# Design review: an antibody Fv against a DUF6892 domain-containing protein

Target, a DUF6892 domain-containing protein: MFRDFNFKLLVIDKLMYQDKVIQPRFRIADVLHAKGATGDLWKYLYEQDLLYTVLEEARQYFTDLEITPDQLAAVDELTTDGGLEIYHQCSPFWDGEDDLFDVTSLDDLALLPNLRVIHGGDEAMMAAPGAEDILKARGIAVG

Starting Fv, numbered sequentially along each chain: VH: QVQLVQSGAEVKKPGASVKVSCKAFGYTDTSFRLHWVRQAPGQGLEWVGWIRPKTGATNYAQKFQGRVTMTRDTSISTAYMELSRLRSDDTAVYYCARRSTEGPLNIIWGQGTMVTVSS VL: DIQMTQSPSSVSASVGDRVTIACRASESISYYLNWYQQRPGKAPQLLIYAANILQSGVPSRFSGSGSGTDFTLTINSLQPEDFATYYCQQIKKLRWTFGGGTKLEIK

Backbone model:
């Protein structure tokens, strides 16, 4: 059970989009198309004031997604980067420039017994209180 | 409606440091990253790095690692870029830039600060 | 880092001409591409963001197209004020990169 949604997104990005362990991959475009969003996606989201948000369809899907202990144990690295596929699936035009996907708690590290390295500047995880010390105490390399 | 206003031009000698400021006016949000980009005379645009005003976190282009320091004072909506151990090829216009409130991917730029490094 | 290759490096054209400028990314950047116009001595001015959305105040003779790795800026019916340097920019990653620029000169 994940306590931080944005931490869960990093794990899902690794398992579903990078390693393709969890299949089939979630595609927000298919979900929106099925709901009648056919055409200019930017305009559709703009008119509904959704350009800056996690879309509820993605939030619900990823919140409900179950990740098995074997899948969690397979996560030996995570990537923090504004261009991750998971972020596009949650907010199709998110540009990495704000705090929408900041991780604010590292309690979920307890779910990842084999995590050894975090790539990509780590700024999203460093928004969590005491992040540097917590990662160091776990022996997780950052870089 | 957001505007970025930068400090005035600077003339420096090699070996000195320069600190350029970028003040945000209008509706401002400290959660947006602020980027610095420079342009040497007659050259293209070169990314220097970013700072997150909310947290103070930074990321620098490798070329500037060890010589650039980005800071901010959120109480006056101002970010700073300091470049040390200046040399003549640091002569450039330095711009700050960030996301606008017009929509995702829309970027606004400061007017630029000319830094001239000459003996 | 994502490399941005812009072509041509310069182009000569006459008022009234149609000009296209190309930009290629070294990996997919989806729609995360901006176009800028820069006049001598001025800051870059955003023309187009998200590959094809005109910035407020930009004349409709400017248009952008493309996605993924290949992008085009088109200027229809060139005006005297359009003679400037144009840059593309990827904004997919937080470490921004820019094309080398295209100088548009009067013929």
């Amino acid at each position: 059970m994940f306590r931080d949604f944005n931490f869960k997104l990093l794990v899902i990005d690794k398992l579903m989009y990078q390693d393709k362990v969890i299949q089939p991959r979630f595609r927000i475009a298919d979900v929106l198309h099925a709901k009648g969003a056919t055409g200019d996606l930017w305009k559709y989201l703009y008119e509904q004031d959704l350009l800056y948000t996690v879309l509820e369809e993605a939030r619900q899907y990823f919140t409900d997604l179950e990740i098995t202990p074997d899948q969690l144990a397979a996560v030996d690295e995570l990537t923090t980067d504004g261009g991750l596929e998971i972020y596009h699936q949650c907010s199709p035009f998110w540009d990495g420039e704000d705090d929408l996907f900041d991780v604010t708690s590292l309690d979920d590290l307890a779910l990842l017994p084999n995590l050894r390295v975090i790539h990509g500047g780590d700024e999203a995880m460093m928004a969590a209180p005491g992040a540097e010390d917590i990662l160091k105490a776990r022996g997780i390399a950052v870089g | 409606q957001v505007q970025l206003v930068q400090s005035g031009a600077e003339v420096k000698k090699p070996g000195a440091s320069v600190k350029v400021s970028c003040k945000a006016f209008g509706y401002t949000d400290t959660s947006f990253r602020l980027h610095w980009v420079r342009q040497a005379p007659g050259q293209g645009l070169e990314w220097v790095g970013w700072i997150r005003p909310k947290t103070g976190a930074t990321n620098y282009a490798q070329k500037f690692q060890g010589r650039v320091t980005m800071t901010r004072d959120t109480s006056i909506s101002t970010a700073y870029m300091e470049l040390s151990r200046l040399r003549s090829d640091d002569t450039a216009v330095y711009y700050c830039a960030r996301r606008s409130t017009e929509g995702p991917l829309n970027i606004i730029w400061g007017q630029g600060t000319m830094v001239t490094v000459s003996s | 880092d994502i490399q941005m290759t812009q072509s041509p490096s310069s182009v000569s054209a006459s008022v009234g001409d149609r000009v296209t400028i190309a930009c290629r990314a070294s990996e997919s950047i989806s729609y995360y591409l901006n176009w800028y116009q820069q006049r001598p001595g001025k800051a870059p001015q955003l023309l187009i963001y998200a590959a094809n959305i005109l910035q407020s105040g930009v004349p409709s003779r400017f248009s952008g197209s493309g996605s993924g790795t290949d992008f085009t800026l088109t200027i229809n019916s060139l005006q005297p004020e359009d003679f400037a340097t144009y840059y593309c920019q990827q904004i997919k990653k937080l470490r921004w990169t820019f094309g080398g620029g295209t100088k548009l000169e009067i013929k």

All structures and binding effects described here were predicted, not measured.

## 1. Heavy L105R and light K93Y

Heavy L105R and light K93Y, placed in the starting design, shifted predicted binding unfavorably. Heavy Leu105 had rested against target Asp95 and hydrogen-bonded to it through the backbone, whereas arginine only grazed target Tyr52. Light Tyr93 gained packing against target Asp81 and Gly83, but the disruption in CDR-H3 may have outweighed this. The starting design remained the parent.

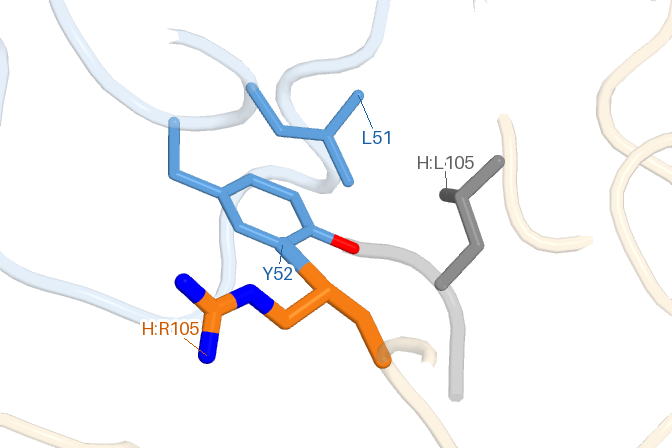
Heavy L105R near target Leu51 and Tyr52, with the old binder overlaid on the new pose (old side chain gray, new orange, target blue). These views use one predicted model apiece and draw its polar contacts as dashes; some don't hold up in repeat predictions, and the text doesn't count them.

## 2. Heavy F32R, light Y49K and light I53P

With heavy F32R, light Y49K and light I53P, affinity was expected to fall sharply. Heavy Arg32 formed a salt bridge with target Asp98, where phenylalanine had only packed. However, both light mutations gave up contact with target Trp42, and heavy Leu105 separated from target Asp95. These losses probably contributed, and the variant was dropped.

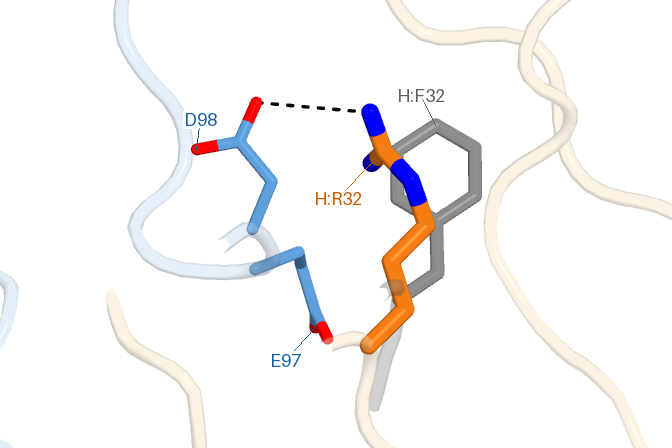
Heavy F32R beside target Glu97 and Asp98.

## 3. Light S30K and K92F

Light S30K with K92F gave a better predicted binder. In CDR-L1, Ser30 had made no stable contact, but the longer, positive lysine formed a salt bridge with target Glu85 and a hydrogen bond with target His88. In CDR-L3, Phe92 lay against target Gly83 much as lysine had. The new polar contacts were a plausible source of the gain, although the mutations were not separated. This variant became the parent.

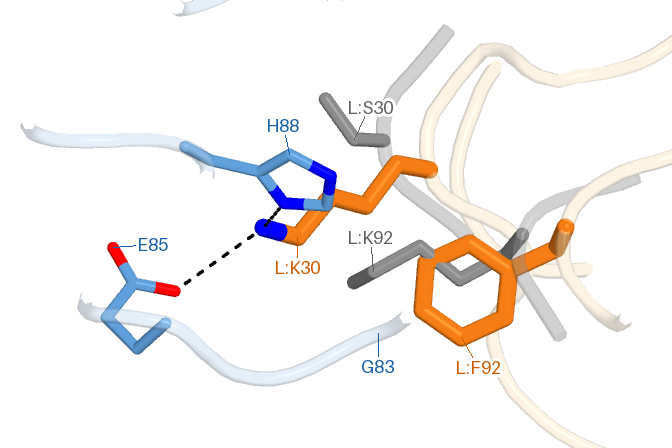
Light S30K and K92F with target Gly83, Glu85 and His88.

## 4. Heavy E102G, heavy L105M and light I91V

The model indicated that heavy E102G, heavy L105M and light I91V left the interface about as strong as the parent's. Heavy position 102 and light position 91 only brushed the target before and after. Heavy Met105 traded leucine's packing against target Asp95 for target Phe93, and its backbone hydrogen bond moved from target Tyr52 to Asp95. Another hydrophobic side chain thus seemed acceptable there, but the parent was retained.

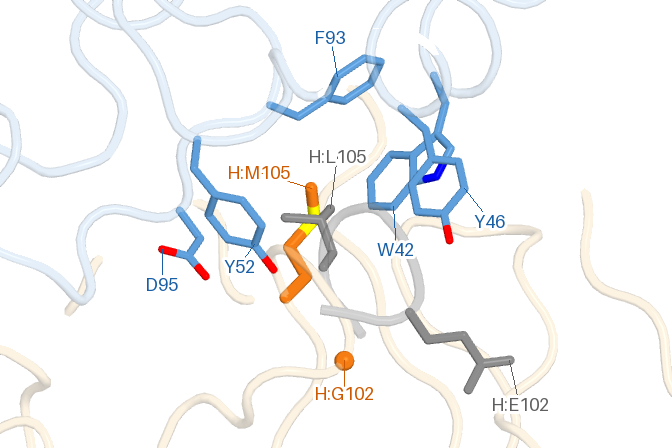
Heavy L105M and E102G among target Trp42, Tyr46, Tyr52, Phe93 and Asp95.

## 5. Heavy F32S and R33Q

Introducing heavy F32S and R33Q into the parent made predicted binding far worse. In CDR-H1, Phe32 had packed against target Asp98, and Arg33 had hydrogen-bonded to the backbone of target Gly96 and Glu97. The variant could not be placed reliably on the target, so its contacts were uncertain. Removing both large side chains may have deprived the loop of its anchor. Neither mutation was kept.

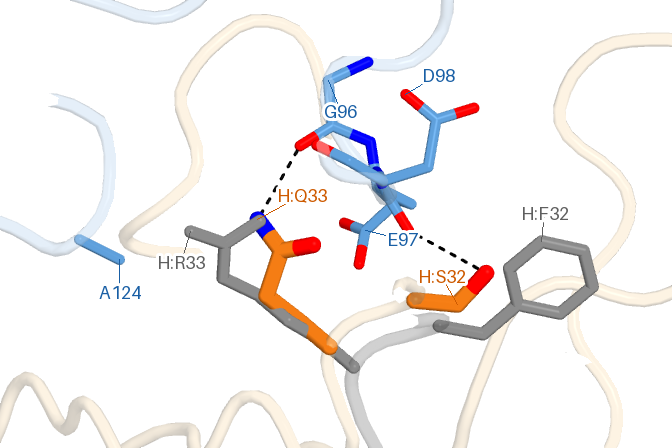
Heavy F32S and R33Q with target Gly96, Glu97, Asp98 and Ala124.

## 6. Heavy R99K and T101A

With heavy R99K and T101A, affinity was predicted to decrease. Lys99 in CDR-H3 preserved arginine's salt bridges to target Asp95 and Asp98, while heavy position 101 stayed at the margin of the interface. Heavy Leu105 lost its backbone hydrogen bond to target Tyr52, but other contacts formed, leaving no clear explanation. The parent was unchanged.

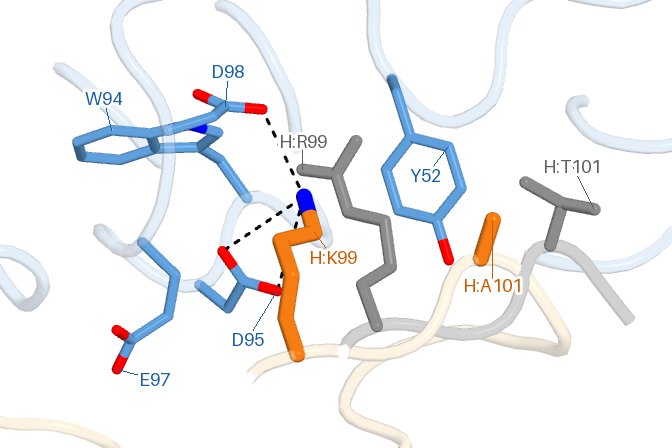
Heavy R99K and T101A near target Tyr52, Asp95, Glu97 and Asp98.

## 7. Heavy F32R and K54R

Heavy F32R plus K54R produced a worse binder in the model and was set aside. Heavy Arg32 still packed against target Asp98. In CDR-H2, Arg54 kept lysine's salt bridge to target Asp99 and added one to target Asp102. The contacts did not explain the decline: an extra charge pair on this acidic surface was no guarantee of improvement.

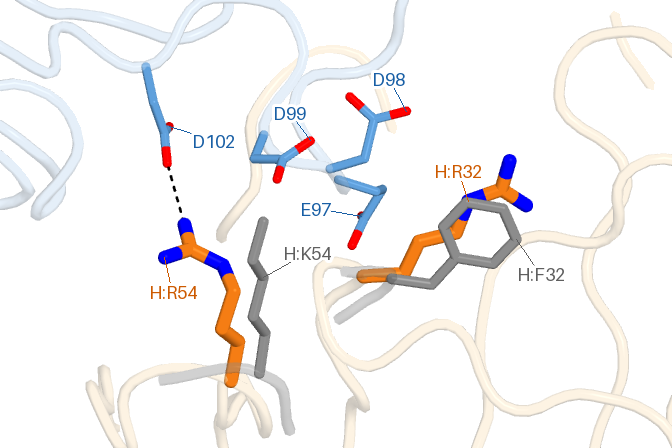
Heavy F32R and K54R with target Glu97, Asp98, Asp99 and Asp102.

## 8. Heavy K54R and light I91D

According to the model, heavy K54R and light I91D weakened the interface. Heavy Arg54 again bridged target Asp99 and Asp102. Light Asp91 lost isoleucine's slight contact with target Asp95, and heavy Pro104 came away from target Trp42 and Phe93. Repulsion between light Asp91 and target Asp95 was a possible cause, though heavy K54R could also have been costly. Both were discarded.

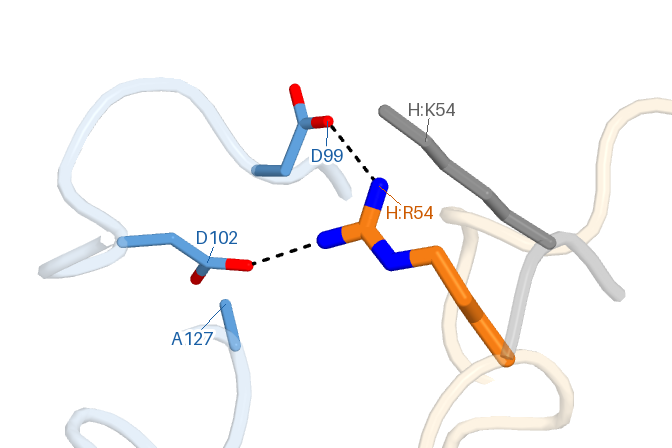
Heavy K54R near target Asp99, Asp102 and Ala127.

## 9. Light Y32F

Light Y32F, placed alone in the parent, left predicted binding about where it was. Removing the hydroxyl eliminated hydrogen bonds to target His88 and the backbone of target Trp94, while the ring stayed against His88. This suggested that the ring mattered more than the hydroxyl, whose bonds may only have repaid the cost of leaving water. The parent stayed in place.

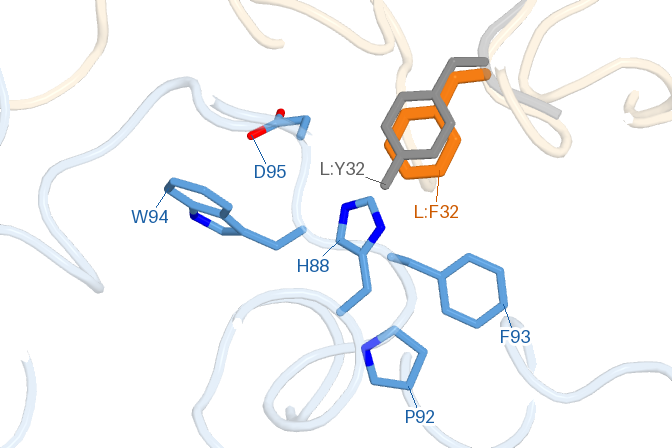
Light Y32F among target His88, Pro92, Phe93, Trp94 and Asp95.

## 10. Heavy R33F and K54I

With heavy R33F and K54I, expected affinity dropped steeply. Heavy Phe33 retained the backbone hydrogen bond with target Glu97 but could not replace arginine's side-chain bond to target Gly96. Heavy Ile54 lost the salt bridge to target Asp99 and found no lasting partner. Hydrophobic side chains appeared poorly suited to this polar patch, though the cost could not be divided between them. Neither was carried forward.

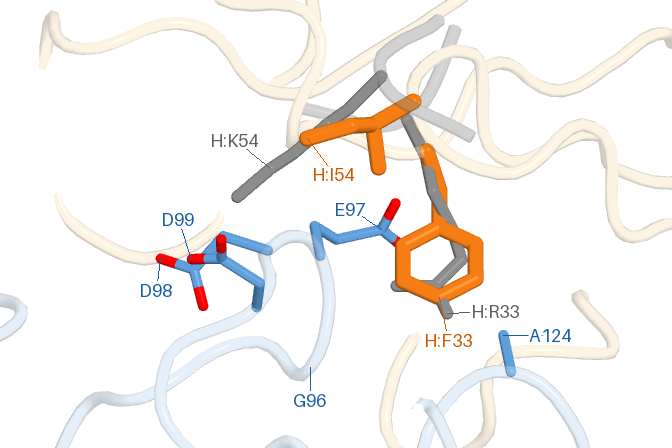
Heavy R33F and K54I beside target Gly96, Glu97, Asp98 and Asp99.

## 11. Heavy F32H and L105K

Heavy F32H with L105K made a far worse predicted binder. Heavy His32 maintained packing against target Asp98. Heavy Lys105 exchanged leucine's packing against target Asp95 for Tyr52 and hydrogen-bonded to the backbone of target Phe93. Meanwhile, heavy Pro104 lost contact with that phenylalanine, and light Tyr31 lost its bond to target Pro92. As in variant 1, a charge at heavy position 105 may have disturbed the surrounding packing. The variant was dropped.

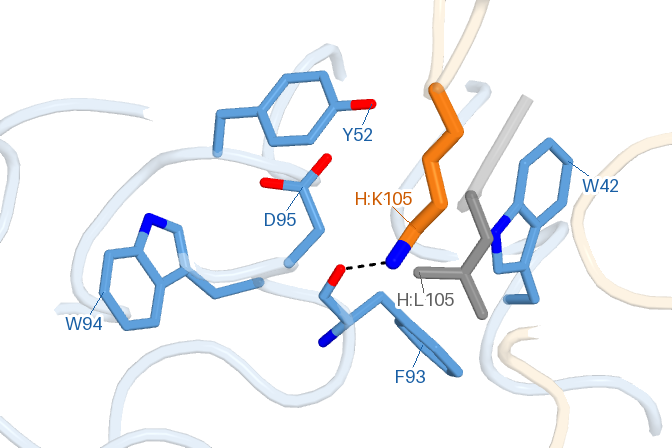
Heavy L105K among target Trp42, Tyr52, Phe93, Trp94 and Asp95.

## 12. Light Y32F, I53N and K93R

In the model, light Y32F, I53N and K93R strengthened the interface. Light Phe32 gave up tyrosine's hydrogen bonds but now packed against target Phe93 and Trp94 as well as His88. Light Asn53 stayed against target Trp42, while light Arg93 replaced lysine's salt bridge to target Asp81 with glancing contacts. Broader aromatic packing may have helped, but Y32F alone had been neutral, so the gain apparently needed at least one of its companions. All three entered the new parent.

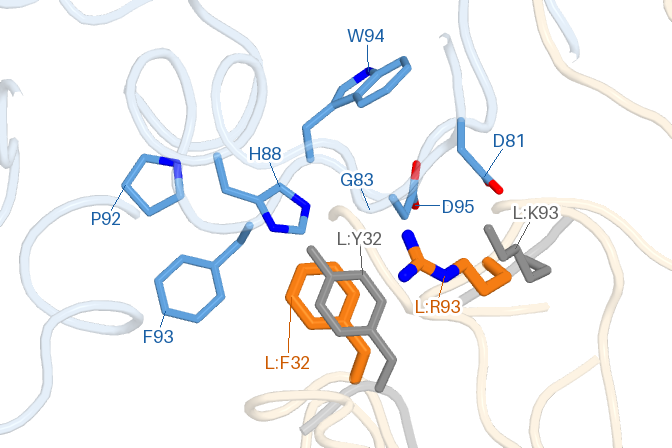
Light Y32F and K93R with target Asp81, Gly83, His88, Phe93 and Trp94.

## 13. Light K30Y

Light K30Y, introduced into this parent, shifted predicted binding strongly for the worse. Tyrosine reduced the salt bridge with target Glu85 to a hydrogen bond, and the hydrogen bond with target His88 to packing. Light Phe32 also lost target His88, and CDR-H3 contacts with target Tyr52 and Asp95 loosened. This single mutation pointed to the value of a positive charge opposite target Glu85, and light Lys30 was retained.

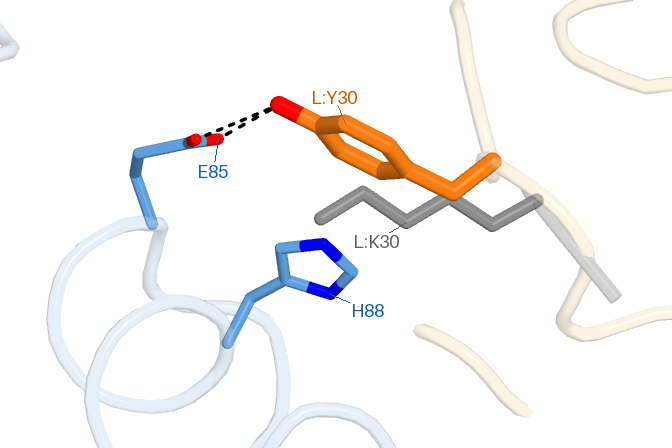
Light K30Y beside target Glu85 and His88.

## 14. Heavy R99N

With heavy R99N, affinity was predicted to increase. Arginine had formed salt bridges with target Asp95 and Asp98 and also packed against target Tyr52 and Glu97. Asparagine instead hydrogen-bonded to Tyr52. Heavy Phe32 gained packing against target Tyr52 and Glu97, as did heavy Leu105 against target Phe93. The shorter, neutral side chain may have let its neighbors settle closer, which the long lysine in variant 6 might not have allowed. The mutation was kept.

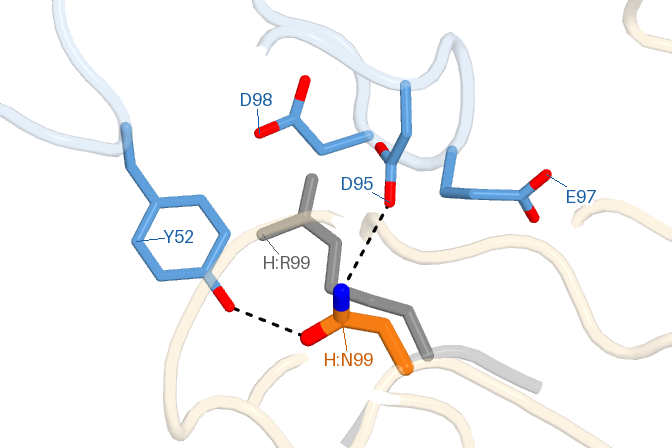
Heavy R99N with target Tyr52, Asp95, Glu97 and Asp98.

## The resulting design

Variant 14 was the best overall, with far better predicted binding than the start and a confidently modelled interface. It carried heavy R99N and light S30K, Y32F, I53N, K92F and K93R.

Final sequence: VH: QVQLVQSGAEVKKPGASVKVSCKAFGYTDTSFRLHWVRQAPGQGLEWVGWIRPKTGATNYAQKFQGRVTMTRDTSISTAYMELSRLRSDDTAVYYCARNSTEGPLNIIWGQGTMVTVSS VL: DIQMTQSPSSVSASVGDRVTIACRASESIKYFLNWYQQRPGKAPQLLIYAANNLQSGVPSRFSGSGSGTDFTLTINSLQPEDFATYYCQQIFRLRWTFGGGTKLEIK

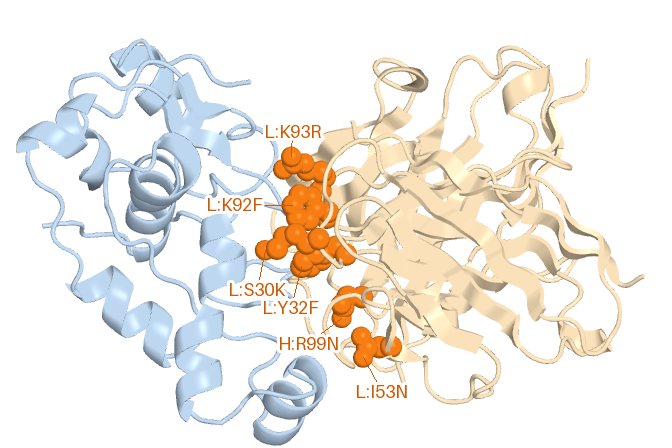
The final complex, with the target pale blue, the binder pale orange and side chains that differ from the start as orange spheres.

## What this target wants from a binder

The predictions favored positive charge at specific sites. The clearest was light Lys30, opposite target Glu85 and His88. The final model also paired heavy Arg52, heavy Lys54 and light Arg93 with target Asp102, Asp99 and Asp81, respectively. Heavy Arg33 held the backbone of target Gly96 and Glu97, while heavy His35 and light Trp96, neither of them varied, hydrogen-bonded to Glu97. At heavy position 99, a small neutral amide facing target Tyr52 was preferred to arginine despite the nearby acids.

Elsewhere, the predictions favored aromatic or hydrophobic packing: heavy Phe32 against target Tyr52, Glu97 and Asp98, heavy Pro104 and Leu105 around target Phe93, a ring at light position 32 against target His88, and light Tyr49 against target Trp42.

They argued against replacing light Lys30 with tyrosine and, on evidence from combined mutations only, against replacing heavy Phe32, Arg33 or Lys54, adding positive charge at heavy position 105, or placing an acid at light position 91. Preserving close packing appeared to serve predicted binding better than simply adding salt bridges.